Designing a nanobody against ribulose-phosphate 3-epimerase

The most distinctive residue of this site is a phenylalanine, the only aromatic side chain on a short helix near the target's N-terminus. The target is ribulose-phosphate 3-epimerase from Pseudomonadota, and the sequence may cover just one domain. All structures and outcomes here are computed, so measurements at the bench could tell a different story.

Target sequence: MVKPVDRIVPDFAAAGASIITFHPEASEHVDRTLQLIKENGCKAGLVFNPATPLSYLDYVMDKLDVILLMSVNPGFGGQSFIPQTLDKLREVRRRIDESGFDIRLEVDGA

Starting nanobody: EVQLVESGGGVVQPGGSLRLSCAASGFPFGAIVMYWYRQAAGIERELIASITRKGEPDYVDSVKGRFTISRDNSENTMYLQMNSLRAEDTGLYYCATPTLRRHIISDVWGQGTLVTVSS

Predicted starting complex, target first:
Amino acid sequence: MVKPVDRIVPDFAAAGASIITFHPEASEHVDRTLQLIKENGCKAGLVFNPATPLSYLDYVMDKLDVILLMSVNPGFGGQSFIPQTLDKLREVRRRIDESGFDIRLEVDGA
Amino acid sequence: EVQLVESGGGVVQPGGSLRLSCAASGFPFGAIVMYWYRQAAGIERELIASITRKGEPDYVDSVKGRFTISRDNSENTMYLQMNSLRAEDTGLYYCATPTLRRHIISDVWGQGTLVTVSS
């Protein structure tokens, strides 16, 4: 059975999506999912929950147009800003700067 | 708001049958793939069946030949016909559908319906 995220990318692209991001945990092969998104004419990106390790970035920076860091887990409300988010933000910024790729870094809260 | 509500779960004997329903609202039901997942105690949810907008099903090997997924776009309802049930089919059954919000692919889930297969 095809993993759900890979199955639906063509459908969302056909419906007019210009940017598609996904949680790397939802993909069996993150680099293939990123390539599929770009092959369908969309900008591609990854979404990191607070506990999602940055190691998912290790070998795919050349395929990314956007990185989104969540400051809270999905479904949790409130203003609790997790201090690890600042450390992640600094580290991802460093990786983007060192990579030389044009990658948009975004942070989203509840 | 996208909402999914499962029903039809219950207690059955091994070899028995159940039909689960997933009532959907808040999105164009006929335009997107739908999924069934199950979760046994202590295990992560597993995808067991999917059905495309055109009605093309796909199944994991453990349920092929015993389970049939279907959809009725006029009623905004997806079904899972479960036959030849086994003890290992016991679990909480969820329907799900993917969404794209703010460019993020994620799934919307129902609350689940419990299936218990026991003698």

Numbering runs sequentially along each chain and follows no antibody scheme. The starting nanobody has no reliably predicted position on the target, and it is the current lead until something beats it.

1. The swap H103F, in the binder's CDR3, performs about the same as the start in silico. The nanobody cannot be placed with confidence with either histidine or phenylalanine here, so there are no contacts to compare. The starting design stays.

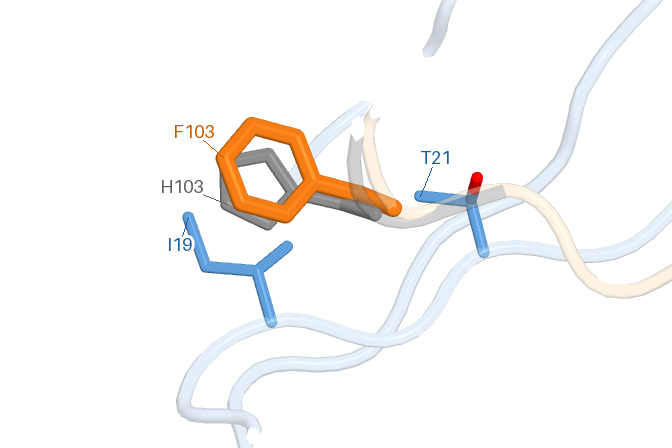
H103F near target I19 and T21, with the old side chain in gray, the new one in orange and target residues in blue. Each close-up shows one of several predicted models, with close polar atoms joined by dashes; some don't hold up in repeat predictions, and the text doesn't count them.

2. P98H, also in CDR3, is predicted to strengthen binding greatly. A defined complex now appears, in which binder H98 hydrogen-bonds to the backbone of target V2 and rests against target V2, V5, I8 and F12. Histidine offers both a flat ring and hydrogen-bonding nitrogens, which plausibly suits a greasy patch bordered by exposed backbone. This becomes the current lead.

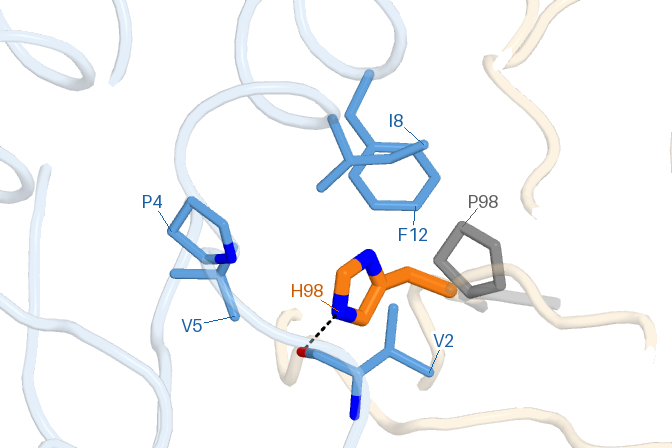
P98H with target V2, P4, V5, I8 and F12.

3. With T99Y in CDR3, the modelled interface deteriorates sharply. Binder T99 only grazes target F12, and with tyrosine there is no longer a credible complex. The large ring may not fit this part of the loop, and the swap is dropped.

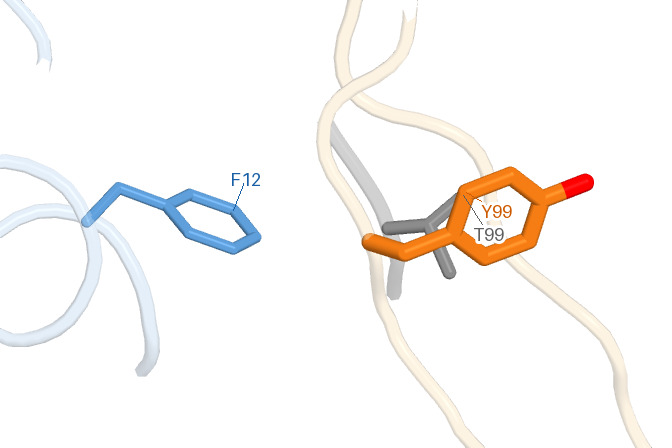
T99Y beside target F12.

4. The CDR3 pair T97N and L100I underperforms the current lead by a wide margin in silico. Beforehand, binder T97 lightly brushes target V2 and I8, while binder L100 leans on target F12. Afterwards the placement is uncertain. Branching closer to the backbone at position 100 could spoil the packing, but neither swap is tested alone, and neither is kept.

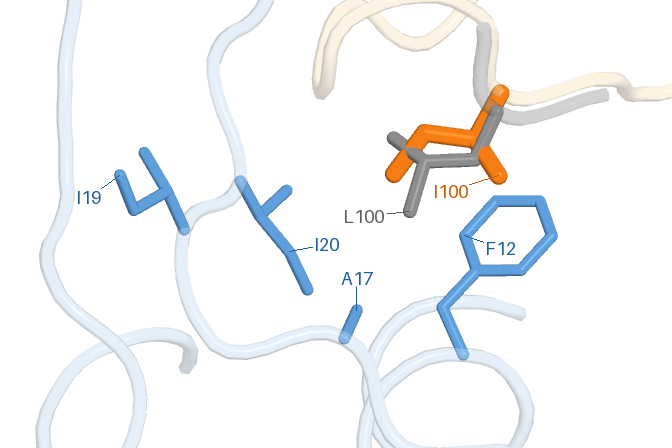
L100I with target F12, A17, I19 and I20.

5. Carrying T52W in CDR2 and I104V in CDR3, the nanobody is predicted to bind more tightly. Binder T52 hardly reaches target R7, whereas tryptophan lies against both R7 and I8. At binder position 104, valine keeps target V47 but gives up target L68. Elsewhere, binder R53 gains packing on target D11, binder I32 loses target I8, and binder V33 loses target R7 and I8. This round alone cannot divide the credit, and both swaps enter the current lead.

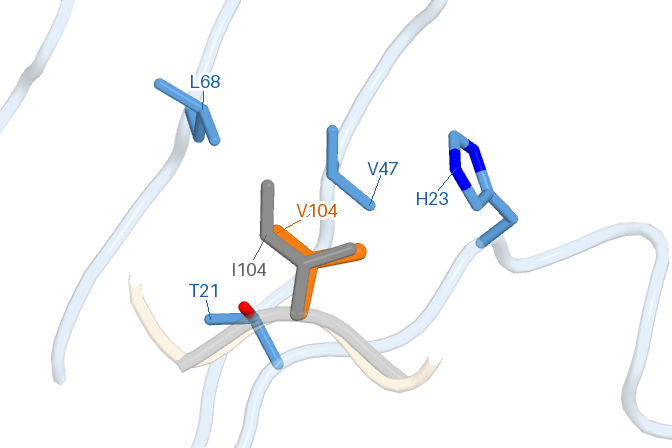
I104V with target T21, H23, V47 and L68.

6. R53A in CDR2 is predicted to weaken binding. Binder R53 lies against target D11 and forms a salt bridge with it, while alanine makes only glancing contact. Losing the charge pair on the helix is the likely cost, so arginine stays.

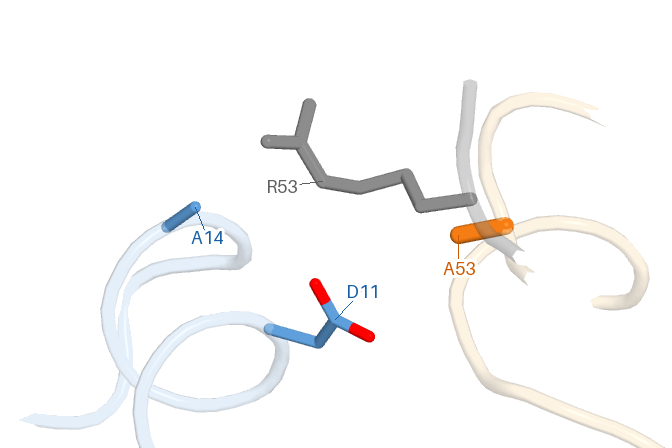
R53A near target D11 and A14.

7. Combining H98M and H103L in CDR3 makes the modelled interface deteriorate badly. In the current lead, binder H98 sits against target I8 and F12, and binder H103 contacts target I19 while its backbone hydrogen-bonds to target T21. The double variant has no dependable binding geometry, so the contacts cannot show which swap is responsible. Both are discarded.

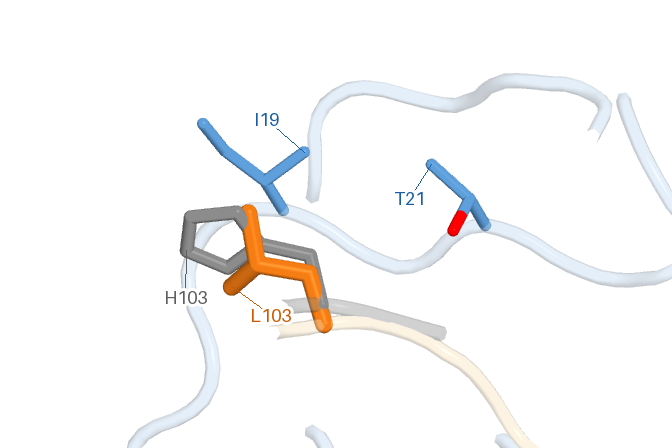
H103L beside target I19 and T21.

8. R102Q with V104N, both in CDR3, underperforms in silico. Binder R102 has packing and a salt bridge with target D108, whereas glutamine merely skims target T21 and D108. Binder N104 retains the contact with target V47 and adds hydrogen bonds to target T21, H23 and the F22 backbone. Those bonds may not repay the lost charge pair or the cost of taking an amide out of water, though the two effects are not separated. The current lead stands.

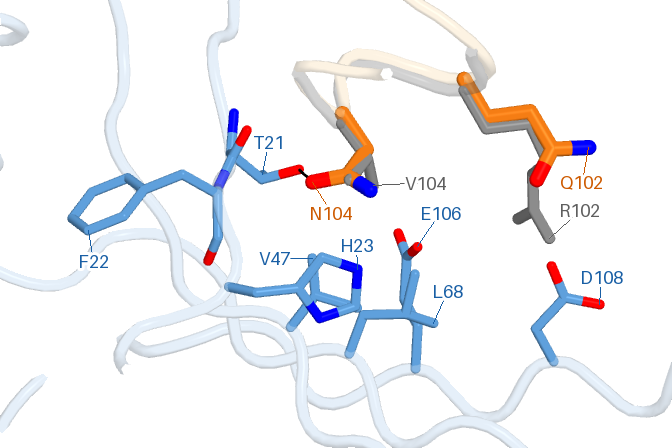
V104N and R102Q with target T21, F22, H23, V47 and D108.

9. A variant with L100V and V104I in CDR3 is predicted to bind far more weakly. Binder L100 on target F12 and binder V104 on target V47 give way to an unresolved complex. Isoleucine at 104 is compatible with a defined complex in round 2, so suspicion falls on the shorter residue at 100, without proof. Neither swap is carried forward.

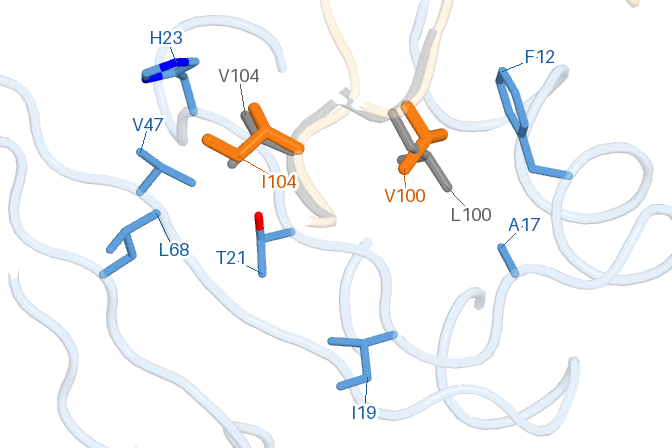
V104I and L100V with target F12, I19, T21, V47 and L68.

10. H103W in CDR3 is predicted to weaken binding. Tryptophan preserves the histidine's contact with target I19 and the backbone hydrogen bonds to target T21, and it also reaches target V66, R104 and E106. The contacts do not explain the loss, but they show that touching more surface need not help. Histidine stays.

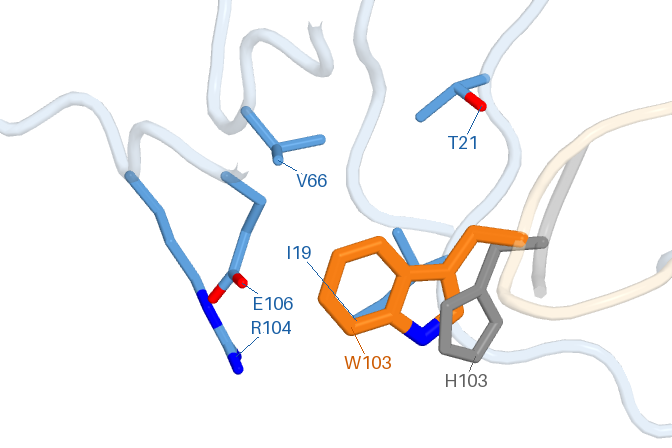
H103W with target I19, T21, V66, R104 and E106.

11. After R53Y in CDR2, the modelled interface deteriorates severely. The packing and salt bridge with target D11 disappear, and tyrosine finds no lasting partner, although binder V33 picks up target I8. Together with round 6, this suggests that the position needs arginine's charge and reach, which aromatic bulk cannot replace. The swap is rejected.

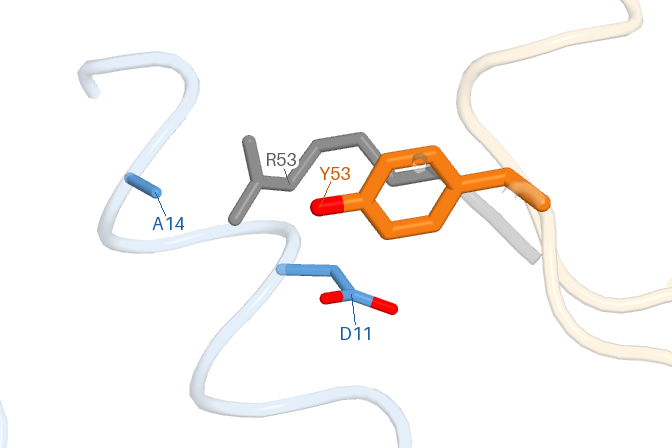
R53Y near target D11 and A14.

12. The CDR2 reversion W52T underperforms in silico. The indole's packing on target R7 and I8 shrinks to a faint touch on R7, and binder R53 stops packing against target D11. Binder I32 and V33 regain target I8, and the V33 backbone hydrogen-bonds to target D11, apparently without making up the difference. This isolates one swap from round 5 and supports a contribution from W52 itself, which is retained.

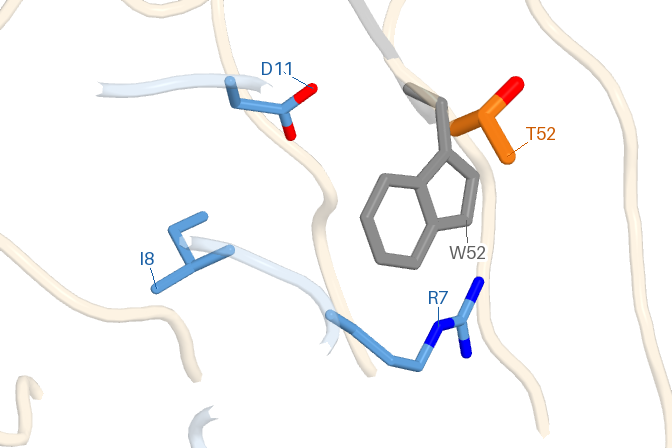
W52T with target R7, I8 and D11.

13. Pairing A31I in CDR1 with W52T in CDR2 is predicted to weaken binding greatly. Binder position 31 only brushes target D11 and A15 with either side chain, and threonine again loses the packing on target R7 and I8. Binder I32 trades target D11 for I8, while hydrogen bonds form from the binder's V33 backbone to target D11 and from binder S50 to target R7. The drop exceeds that of round 12, suggesting that isoleucine adds a penalty its own contacts do not explain. Both swaps are dropped.

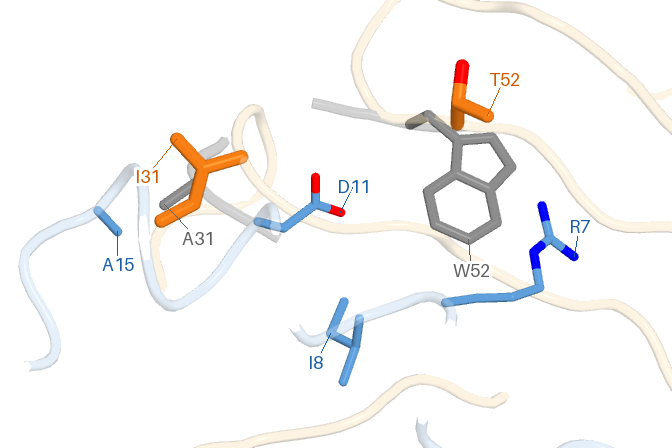
W52T and A31I with target R7, I8, D11 and A15.

14. With D58W in CDR2, the nanobody is predicted to bind more weakly. Binder D58 forms a salt bridge with target R7, and tryptophan makes no consistent contact in its place. An acidic partner seems useful near this arginine, so the aspartate remains.

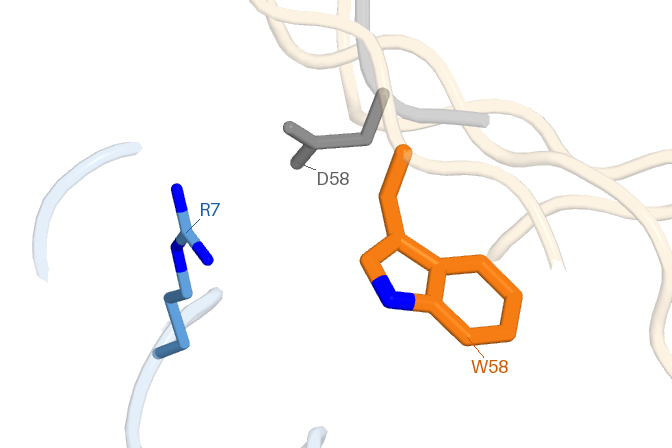
D58W near target R7.

15. H103T in CDR3 underperforms the current lead in silico. Threonine keeps the contact with target I19 and the backbone bonds to target T21, even adding a side-chain hydrogen bond to T21. As in round 10, the contacts offer no clear cause. Histidine may simply be a better fit than either a smaller or a larger residue, and it is kept.

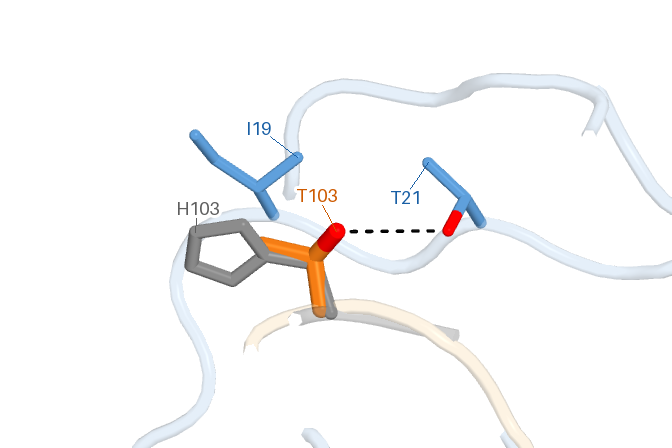
H103T beside target I19 and T21.

16. A31D in CDR1 is predicted to weaken binding by a large margin. Like alanine, aspartate scarcely meets target D11 and A15, while elsewhere binder H103 gains packing on target T21. Repulsion from target D11 is a plausible cause. Taken with round 13, this points to a position that prefers something small and uncharged, and alanine stays.

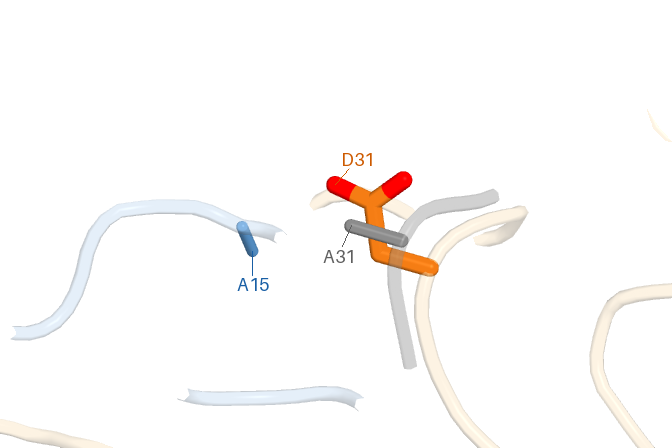
A31D beside target A15.

17. With I32P in CDR1, the modelled interface improves greatly. Binder I32 contacts target D11 and F12, and proline holds both while adding target I8. Binder F29 now settles onto target F12, A15 and G16, although binder H98 lets go of F12. Proline restricts the backbone, so it may shape CDR1 in a way that presents F29 to the end of the helix. This becomes the current lead.

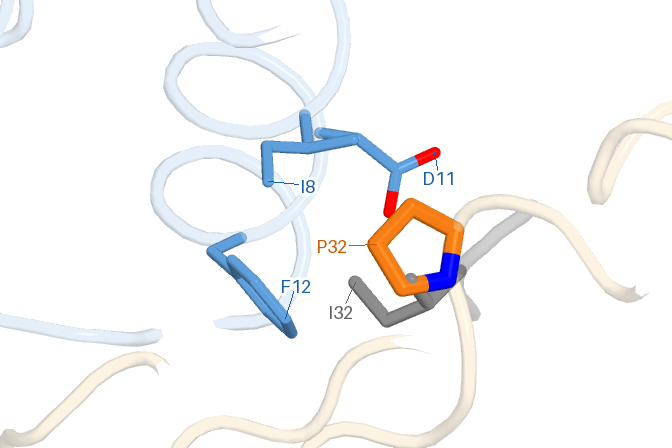
I32P with target I8, D11 and F12.

18. In this new background, W52T in CDR2 underperforms heavily in silico. Binder W52 now spans target P4, R7 and I8, whereas threonine just grazes target R7 and D11. Binder Y35 also loses target M1, and the salt bridges from binder R53 to target D11 and from binder E56 to target R7 break. The tryptophan seems to support its neighbours, which may be why the loss is larger than in round 12. It stays.

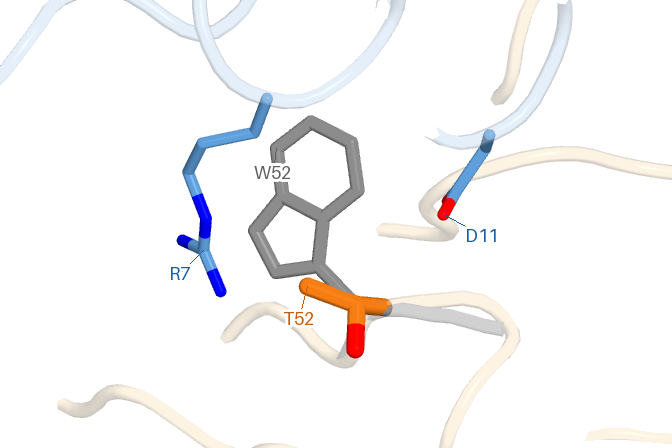
W52T near target R7 and D11, with the old binder laid onto the new pose.

19. The CDR3 swap T97K gives a design predicted to bind much more weakly. Binder T97 has only marginal contact with target M1; lysine finds no stable partner, and the nanobody shifts. Binder V33 gains target D11 and binder Y35 gains target I8 and D11, but binder F29 leaves target F12, A15 and G16. A long, charged side chain probably cannot be housed in the original arrangement, and the swap is dropped.

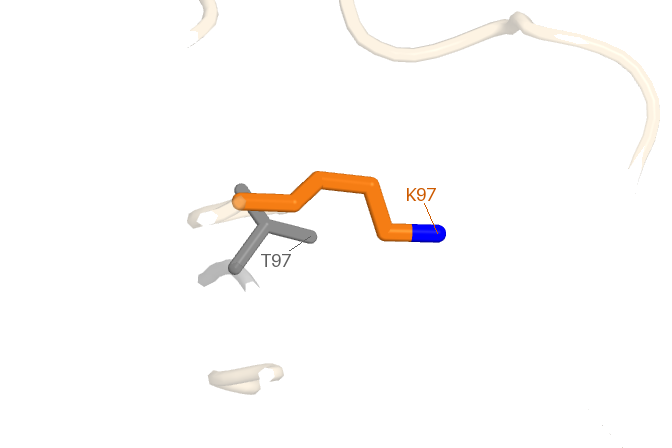
T97K, with no target residue close enough to be drawn.

The best design overall is the one from round 17, which carries I32P, T52W, P98H and I104V. It has a confidently modelled interface and is predicted to bind far more tightly than the start.

Final nanobody: EVQLVESGGGVVQPGGSLRLSCAASGFPFGAPVMYWYRQAAGIERELIASIWRKGEPDYVDSVKGRFTISRDNSENTMYLQMNSLRAEDTGLYYCATHTLRRHVISDVWGQGTLVTVSS

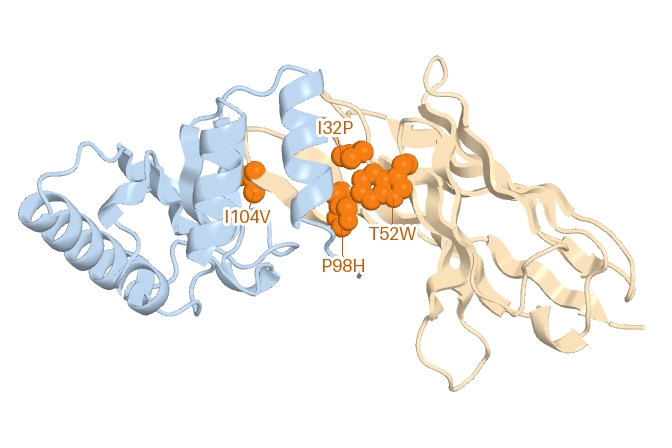
The whole final complex, with the target in pale blue, the binder in pale orange and the side chains that differ from the start as orange spheres.

So what does this target want from a binder? The predictions favor close hydrophobic cover over target I8 and F12, supplied by binder F29, P32, W52, H98, L100 and I105. The largest gains come from histidine at binder position 98, which combines packing with a hydrogen bond to the target V2 backbone, and proline at 32. A broad aromatic ring at 52 also helps. Nearby, target M1 is surrounded by binder Y35, Y37, A96, H98, D107 and W109.

Around that core, the models favor complementary charges: binder R53 with target D11, binder R102 with target D108, binder D107 with target K3, and a binder acid facing target R7 (D58 earlier, E56 in the final complex). The backbones of binder H103 and I105 pair with target T21, with histidine preferred over tryptophan or threonine at 103. Binder V104 supplies a small hydrophobic contact to target V47, though its own benefit is never isolated.

The predictions argue against removing the tested charge pairs, shrinking binder W52, putting bulk or negative charge at binder A31, and placing large side chains at binder T97 or T99. Beta-branched replacements for binder L100 are also suspect, though they appear only in paired swaps. Positions that hardly contact the target can still be very sensitive, and an extra hydrogen bond or a wider footprint does not by itself make a better modelled interface.